Student: The target is a putative kinase from Rhodobacterales, and its site is a helical surface with hydrophobic residues and several arginines.

Target: MSAPMHSEKLREGLQALRDGFLERVTARCLAIEGILAELDGSDEGHVAEADREAIQQHAHKTAGVAATFGFSVLGEKALAVEQLMTRADGTLPWSVARPEIEALLDEMEDALDEFS

Starting minibinder, 94 residues: SDKKFVEEKIEELLSILKDLESNEAKIRKFLASFFNPEYREEFLEILAGNPEEAREVIKELKEYLDRFPDLDEDYKDLIKFIIKEIEEELEKAA

This is the structural model for those sequences.
Amino acid sequence: MSAPMHSEKLREGLQALRDGFLERVTARCLAIEGILAELDGSDEGHVAEADREAIQQHAHKTAGVAATFGFSVLGEKALAVEQLMTRADGTLPWSVARPEIEALLDEMEDALDEFS
Amino acid sequence: SDKKFVEEKIEELLSILKDLESNEAKIRKFLASFFNPEYREEFLEILAGNPEEAREVIKELKEYLDRFPDLDEDYKDLIKFIIKEIEEELEKAA
Repeated sequence: MSAPMHSEKLREGLQALRDGFLERVTARCLAIEGILAELDGSDEGHVAEADREAIQQHAHKTAGVAATFGFSVLGEKALAVEQLMTRADGTLPWSVARPEIEALLDEMEDALDEFS
Repeated sequence: SDKKFVEEKIEELLSILKDLESNEAKIRKFLASFFNPEYREEFLEILAGNPEEAREVIKELKEYLDRFPDLDEDYKDLIKFIIKEIEEELEKAA
């Protein structure tokens, strides 16, 4: 004889919310990859304001909840990118930004692979 | 104790929710605290033991969602989940 598993129901509910989060991470990952693809491998130049704002918002939304869903490293990388983009003043070189953004994308891909 | 800490966090939550200015940084900090596995059950236990406060928290959470419909979907999902969990705890205690 065993009692119902109340914590299992809570876990299942959080898992459904996690799936929604990861679908949004997929969209953010594709959007950021699109921005990087326009650079065609070059790190010359500075991050344009439109790209800075787009990347900042994607990172901000990811950082806000990633740890809650058990993706602490993803949250850490997203916070680092958010902070970098927030402090940028039009002089942020792509050579500085790209490595941090690629670290975030790697963690997004890792989270999406573990999801399946 | 964990009880006093959680009671203080509930007061902090109500203060955040009643603030007319939208502040995602404050609600983000609360959500991280609420979903910490060490404290989440204590939050629910304290609220279940204090039904009037639990109903106030539910009311303020629902009003917060109405006031800020442009909140990120992940935040809205988490807030709706909290509402559901508190409502279920109150129904069990009834």

How do they meet?

Tutor: Every structure and binding outcome here is computed, not measured. Binder F81 lies against target L10, G13, L14 and L17, binder F35 and L78 both reach target T68, and binder D74 forms salt bridges with target R24 and R28. From here on, residues belong to the binder unless marked as the target's, and the parent is the best design so far.

Student: Is L to A at position 31, with E to N at position 73 and D to S at position 77, bad news for binding?

Tutor: Yes, predicted binding suffers badly. In the parent, L31 grazes target T68, E73 rests on target R24, and D77 touches target L17 while pairing with that arginine. The variant has no reliable placement. Losing acids near an arginine may hurt, but the replacements cannot be judged separately.

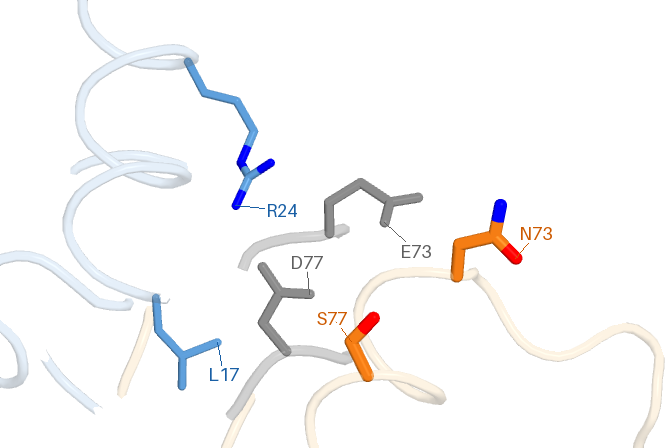
D to S at position 77 and E to N at position 73 are overlaid on the parent's pose, with old side chains gray, new ones orange, and target L17 and R24 blue. Here and below, any dashes link polar atoms that lie close in one sampled model; the description keeps to bonds found in a majority of the models.

Student: Does F to L at position 35, with D to T at position 74, give the target a stronger partner?

Tutor: No, a far weaker one is predicted, with no dependable pose. F35 lies against target L14 and T68, while D74 supplements its salt bridges by nestling against target F21 and V65. Leucine offers less surface and threonine has no charge, so either could contribute.

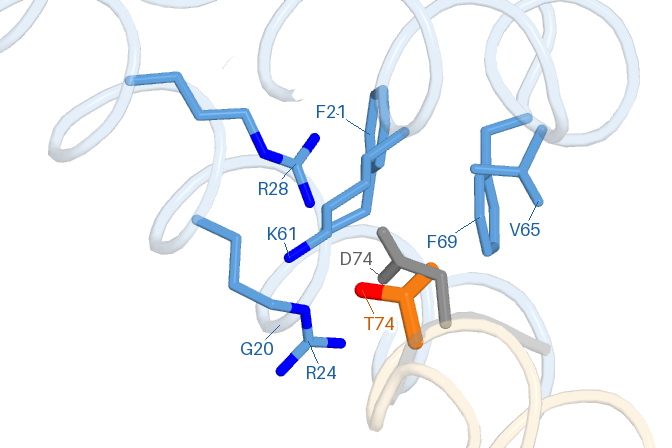
D to T at position 74 is overlaid on the parent's pose near target F21, R24, R28 and V65.

Student: How would binding shift with E to I at position 24, D to N at position 74 and F to N at position 81?

Tutor: It would likely weaken sharply, and the modelled placement is uncertain. Isoleucine cannot make E24's hydrogen bond to target H60. Asparagine lacks both D74's charge and the broad ring that F81 lays across the target's leucines. Any of these losses could matter.

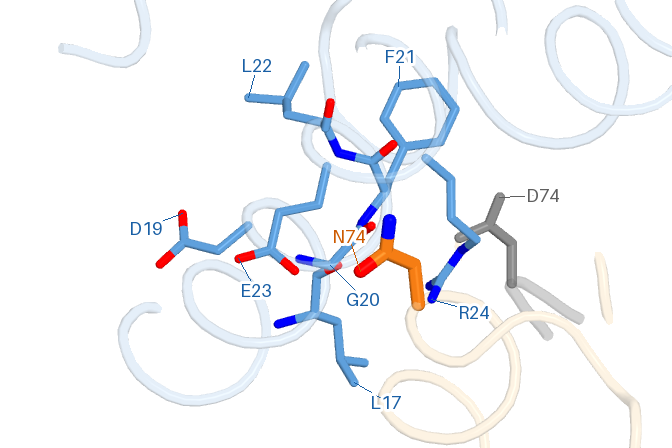
D to N at position 74 is superimposed on the parent's pose beside target L17, F21 and R24.

Student: Does Y to I at position 64 weaken the interaction?

Tutor: Yes, the predicted interaction weakens. Neither side chain keeps contact with the target, and E41 and E89 actually gain contacts with target H6. The contacts don't explain this loss.

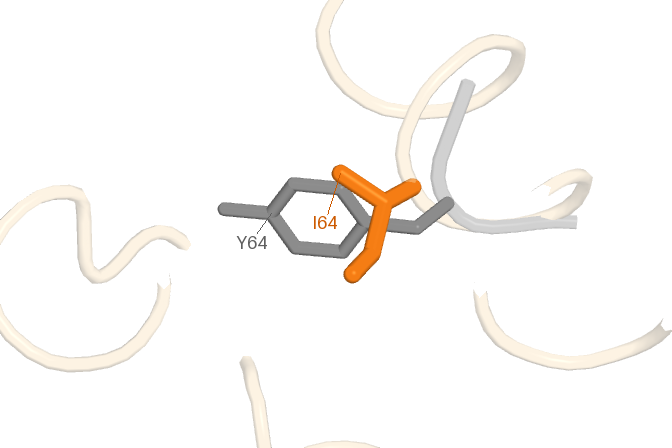
Y to I at position 64 is shown with no target residue close enough to draw.

Student: Does E to N at position 24, with K to A at position 92, damage the interface?

Tutor: Yes, computed binding suffers greatly. In the parent, E24 hydrogen-bonds to target H60 and K92 brushes target H6. Shorter side chains might fall out of reach, but without a trustworthy pose that remains a guess.

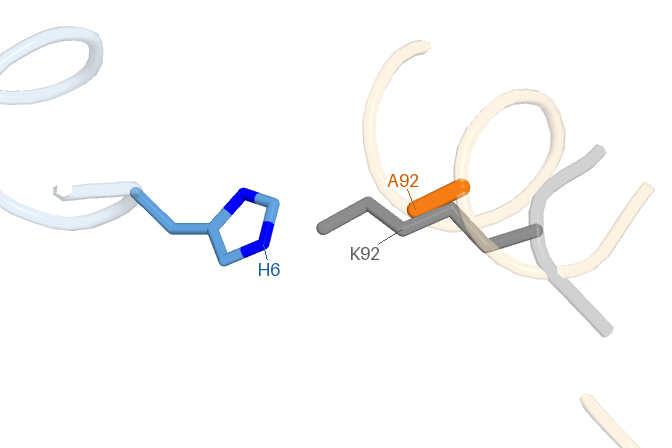
K to A at position 92 is overlaid on the parent's pose beside target H6.

Student: Is D to E at position 74 bad news on its own?

Tutor: Yes, predicted binding falls steeply, and no convincing pose emerges. D74 fits against target F21, R24 and V65 while pairing with target R24 and R28. Glutamate keeps the charge but adds a methylene group, which suggests that side-chain length matters here.

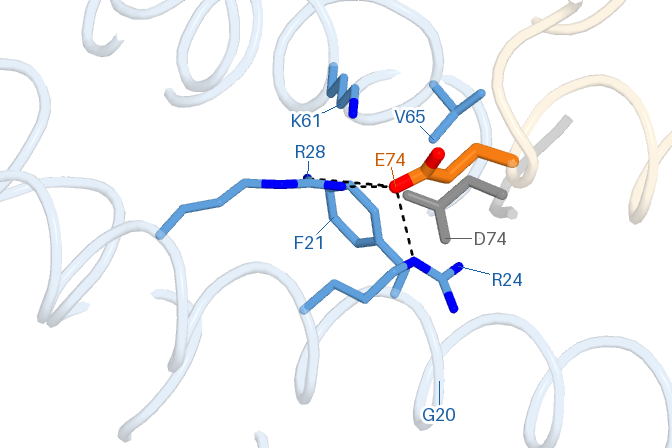
D to E at position 74 appears with target F21, R24, R28 and V65.

Student: Does R to K at position 28, with F to L at position 68, make a stronger partner?

Tutor: No, a much weaker one is expected. R28 lies against target G64, while F68, in a loop, has no lasting target contact. The variant cannot be placed reliably. Lysine may cover the glycine less well, or leucine may alter the loop's support; this trial cannot tell which.

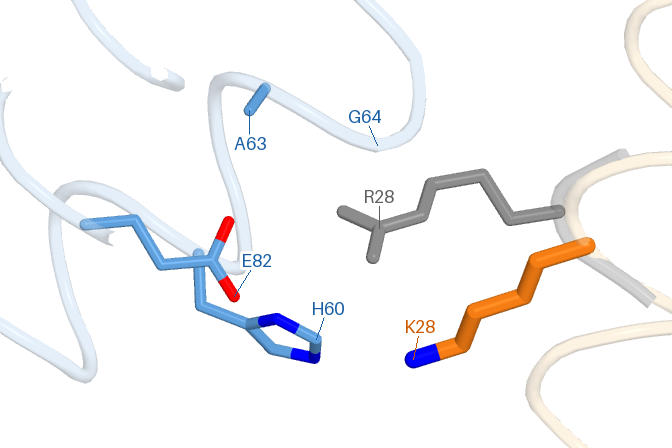
R to K at position 28 is superimposed on the parent's pose near target H60, A63 and G64.

Student: How would binding shift with F to A at position 35 and P to E at position 37?

Tutor: It is predicted to stay about level. A35 keeps the contact with target T68 but loses target L14. E37 forms a salt bridge with target R11 where proline has no steady contact, and E89 gains a hydrogen bond to target H6. Gains may offset the loss, and the parent stays.

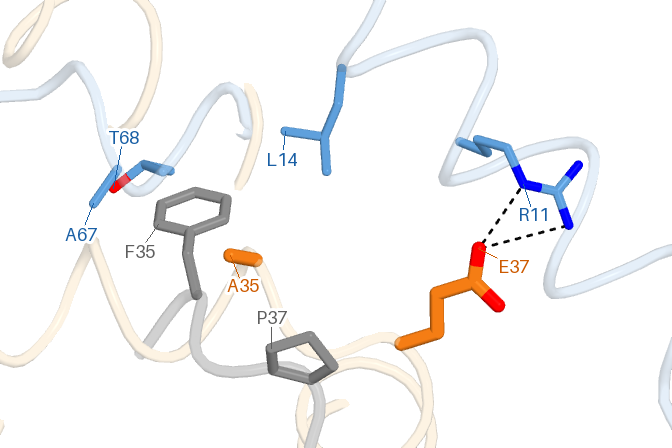
F to A at position 35 and P to E at position 37 appear with target R11, L14 and T68.

Student: Do E to Q at position 73, D to W at position 74 and Y to L at position 75 weaken the interaction?

Tutor: Yes, severely in the prediction, which finds no settled pose. This stretch of the parent meets target R24 and R28, with Y75 covering target G64 and V65. Removing both acids and inserting a bulky tryptophan plausibly spoils charge and fit together.

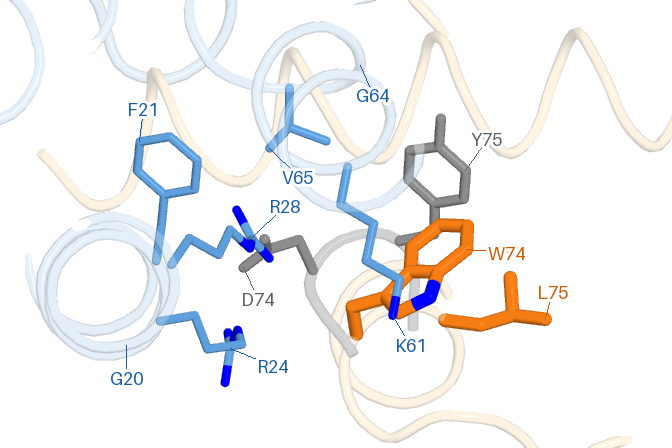
D to W at position 74 and Y to L at position 75 are overlaid on the parent's pose near target R24, R28, G64 and V65.

Student: Does E to K at position 21, with P to E at position 37, damage the interface?

Tutor: No, predicted binding holds. Neither position has a persistent target contact before or after, so E37's pairing with target R11 is not dependable. E89 gains a hydrogen bond to target H6, while F35 loses its packing with target T68, and L78 with target V65. Neither replacement is kept.

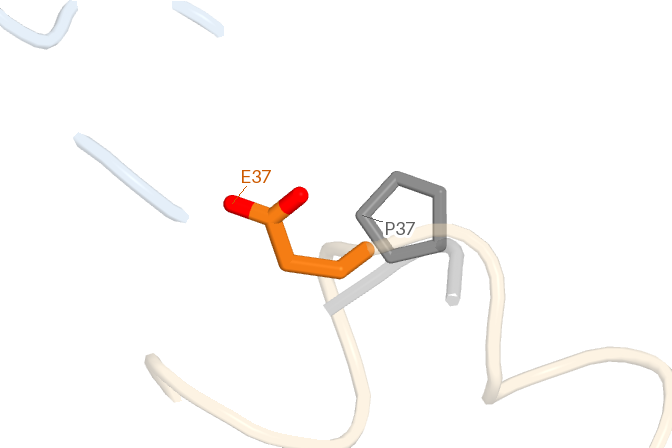
P to E at position 37 is shown with no target residue near enough to draw.

Student: Is R to A at position 40, with Y to H at position 75, bad news?

Tutor: No, good news: predicted binding rises, and this becomes the parent. R40 only skims target L10 and L14, whereas A40 settles against target L10. H75 just grazes target V65, giving up tyrosine's closer contact, and F35 and L78 lose some packing too. A small nonpolar residue may suit the target's leucines better than a charged one, though neither replacement is isolated.

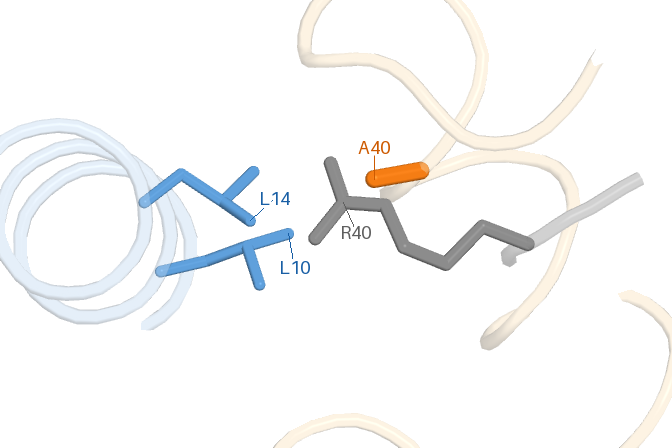
R to A at position 40 appears with target L10 and L14.

Student: Does E to R at position 73 give the target a stronger partner than this parent?

Tutor: Yes, a stronger one is predicted, and it carries forward. E73 hardly reaches target R24 in this parent, while R73 lies against it despite their like charges. A32 gains contact with target T68, and F35 with target L14 and R18. Meanwhile E24 loses its hydrogen bond to target H60, D72 its contact with target K61, and D74 its salt bridge to target R28. The added packing may outweigh those losses.

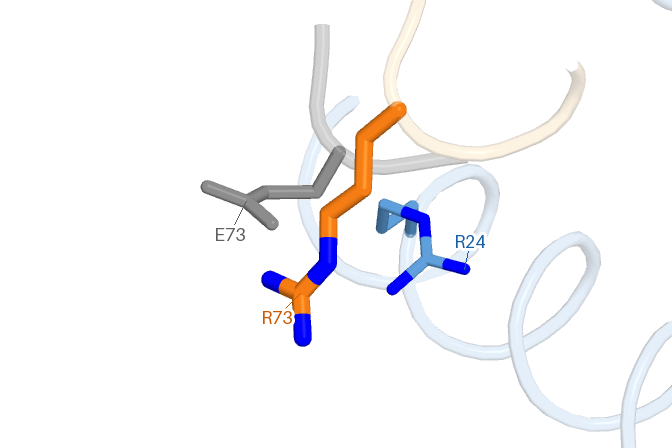
E to R at position 73 appears beside target R24.

Student: How would binding shift with D to E at position 74, L to Y at position 78 and E to L at position 88?

Tutor: It is expected to weaken greatly. E74 pairs with target R24 and R28 but loses aspartate's contacts with target F21 and F69. Y78 leans on target T68 in place of leucine's light, scattered contacts, and L88 gives up a salt bridge to target K9. F35 also loses packing. Blame cannot be assigned, but salt bridges at position 74 appear insufficient by themselves.

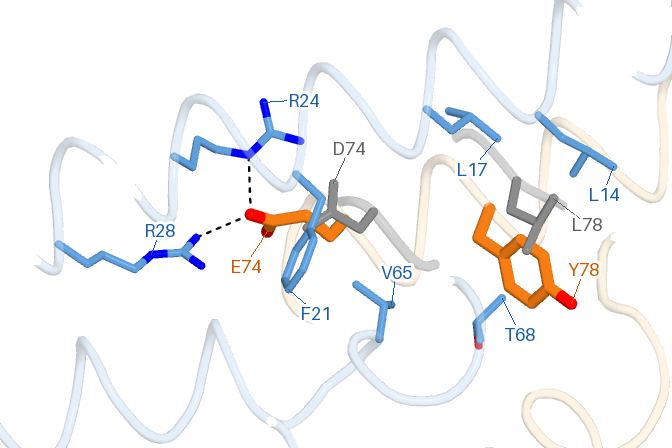
D to E at position 74 and L to Y at position 78 appear with target F21, R24, R28, V65 and T68.

Student: Do E to D at position 8, L to P at position 20 and E to V at position 89 weaken the interaction?

Tutor: No, the modelled interaction tightens, and all three enter the parent. Positions 8 and 20 have no stable target contact either way, and V89 drops E89's faint touch on target H6. The contacts don't explain the gain, and since proline usually disrupts helices, it makes a poor general recipe.

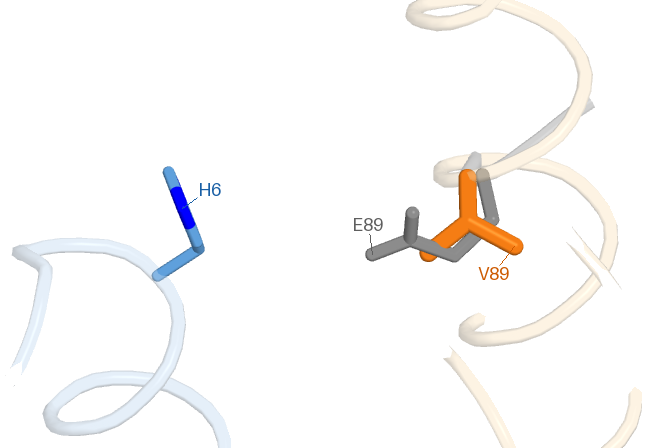
E to V at position 89 appears beside target H6.

Student: Does going back, R to E at position 73, damage the interface?

Tutor: No, binding is predicted to hold. E73 replaces the like-charge contact with a salt bridge to target R24. D77 also pairs with that arginine, and D74 with target R28. These extra bridges bring no clear advantage, so the earlier preference for arginine seems to depend on context. The parent keeps R73.

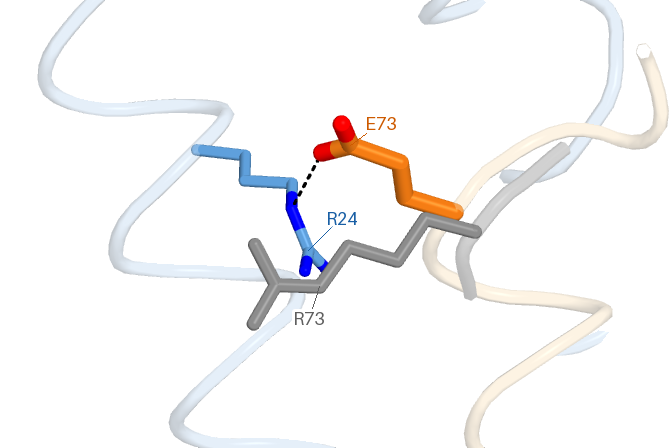
R to E at position 73 appears beside target R24.

Student: Are F to I at position 34, F to Y at position 35 and L to V at position 78 bad news?

Tutor: Yes, computed binding suffers heavily. I34 still brushes target L14 but no longer target L10. Y35 retains phenylalanine's contacts and adds target T68, and V78 still meets target F69. Elsewhere, D74 loses target F69, D72 loses target V65, and H75 loses a hydrogen bond it now makes to target T68. The new shapes may unsettle that neighboring patch.

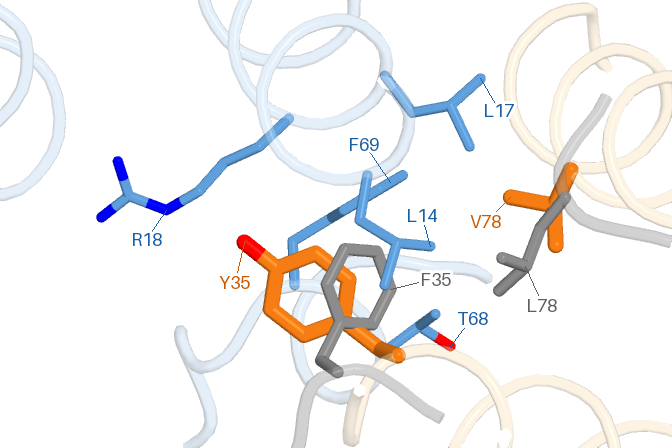
F to Y at position 35 and L to V at position 78 appear with target L14, R18, T68 and F69.

Student: Does E to I at position 85 make a stronger partner?

Tutor: No, an equivalent one is predicted, so the parent stays. Both side chains rest on target L10, suggesting that glutamate's carbon stem already serves there. A40 and L78 gain contacts with target leucines, while P37 loses target R11.

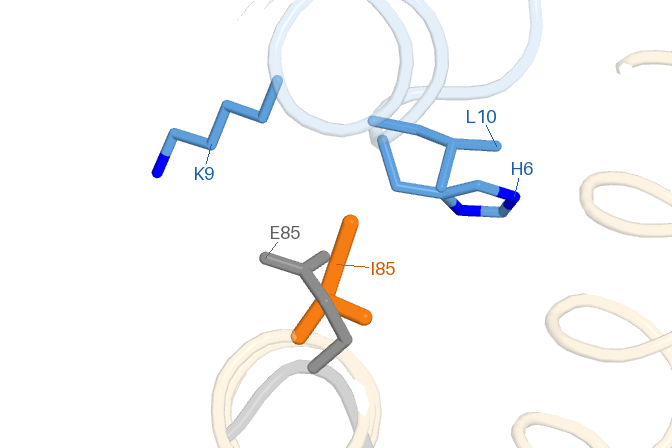
E to I at position 85 appears with target H6, K9 and L10.

Student: How would binding shift with D to F at position 74?

Tutor: Predicted binding drops sharply. F74 reaches target L17, V65, T68 and F69, but abandons target F21 and the salt bridge with target R24. H75 also loses its packing against target T68. Hydrophobic bulk apparently cannot substitute for a short acid here.

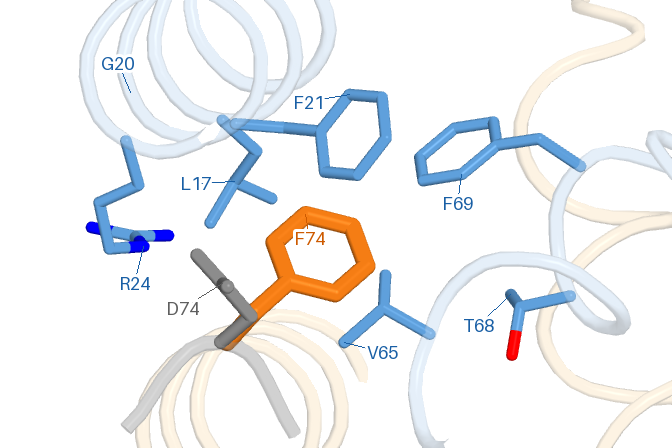
D to F at position 74 appears with target L17, F21, R24, V65, T68 and F69.

Student: Which design is best overall?

Tutor: The one carrying D8, P20, A40, R73, H75 and V89. Its predicted binding is far better than the starting design's, and its interface is modelled with confidence.

Final sequence: SDKKFVEDKIEELLSILKDPESNEAKIRKFLASFFNPEYAEEFLEILAGNPEEAREVIKELKEYLDRFPDLDRDHKDLIKFIIKEIEEVLEKAA

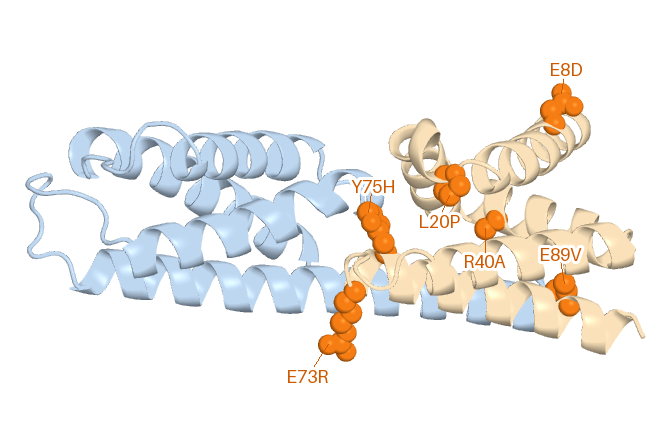
The whole final complex shows the target in pale blue and the binder in pale orange, with side chains that differ from the start as orange spheres.

Student: So what does this target want from a binder?

Tutor: Most clearly, the predictions favor aspartate at position 74, paired with target R24 and tucked against target F21, V65 and F69. Every variant replacing it fares far worse, including glutamate and phenylalanine alone.

Around it, the favored design places hydrophobic side chains: F81 across target L10, L14 and L17, L78 on target F69, and F35 against target L14, R18 and F69. None is tested alone, and alanine at position 35 is tolerated alongside E37. Small A40 is favored together with H75, which hydrogen-bonds to target T68, while E41 supplies polar contacts to target S7 and R11. Position 73 accepts arginine or glutamate in the final setting, and position 85 glutamate or isoleucine.

The predictions argue against lengthening or neutralizing D74, assuming that extra salt bridges must help, or treating residues without target contact, such as Y64, as free to change.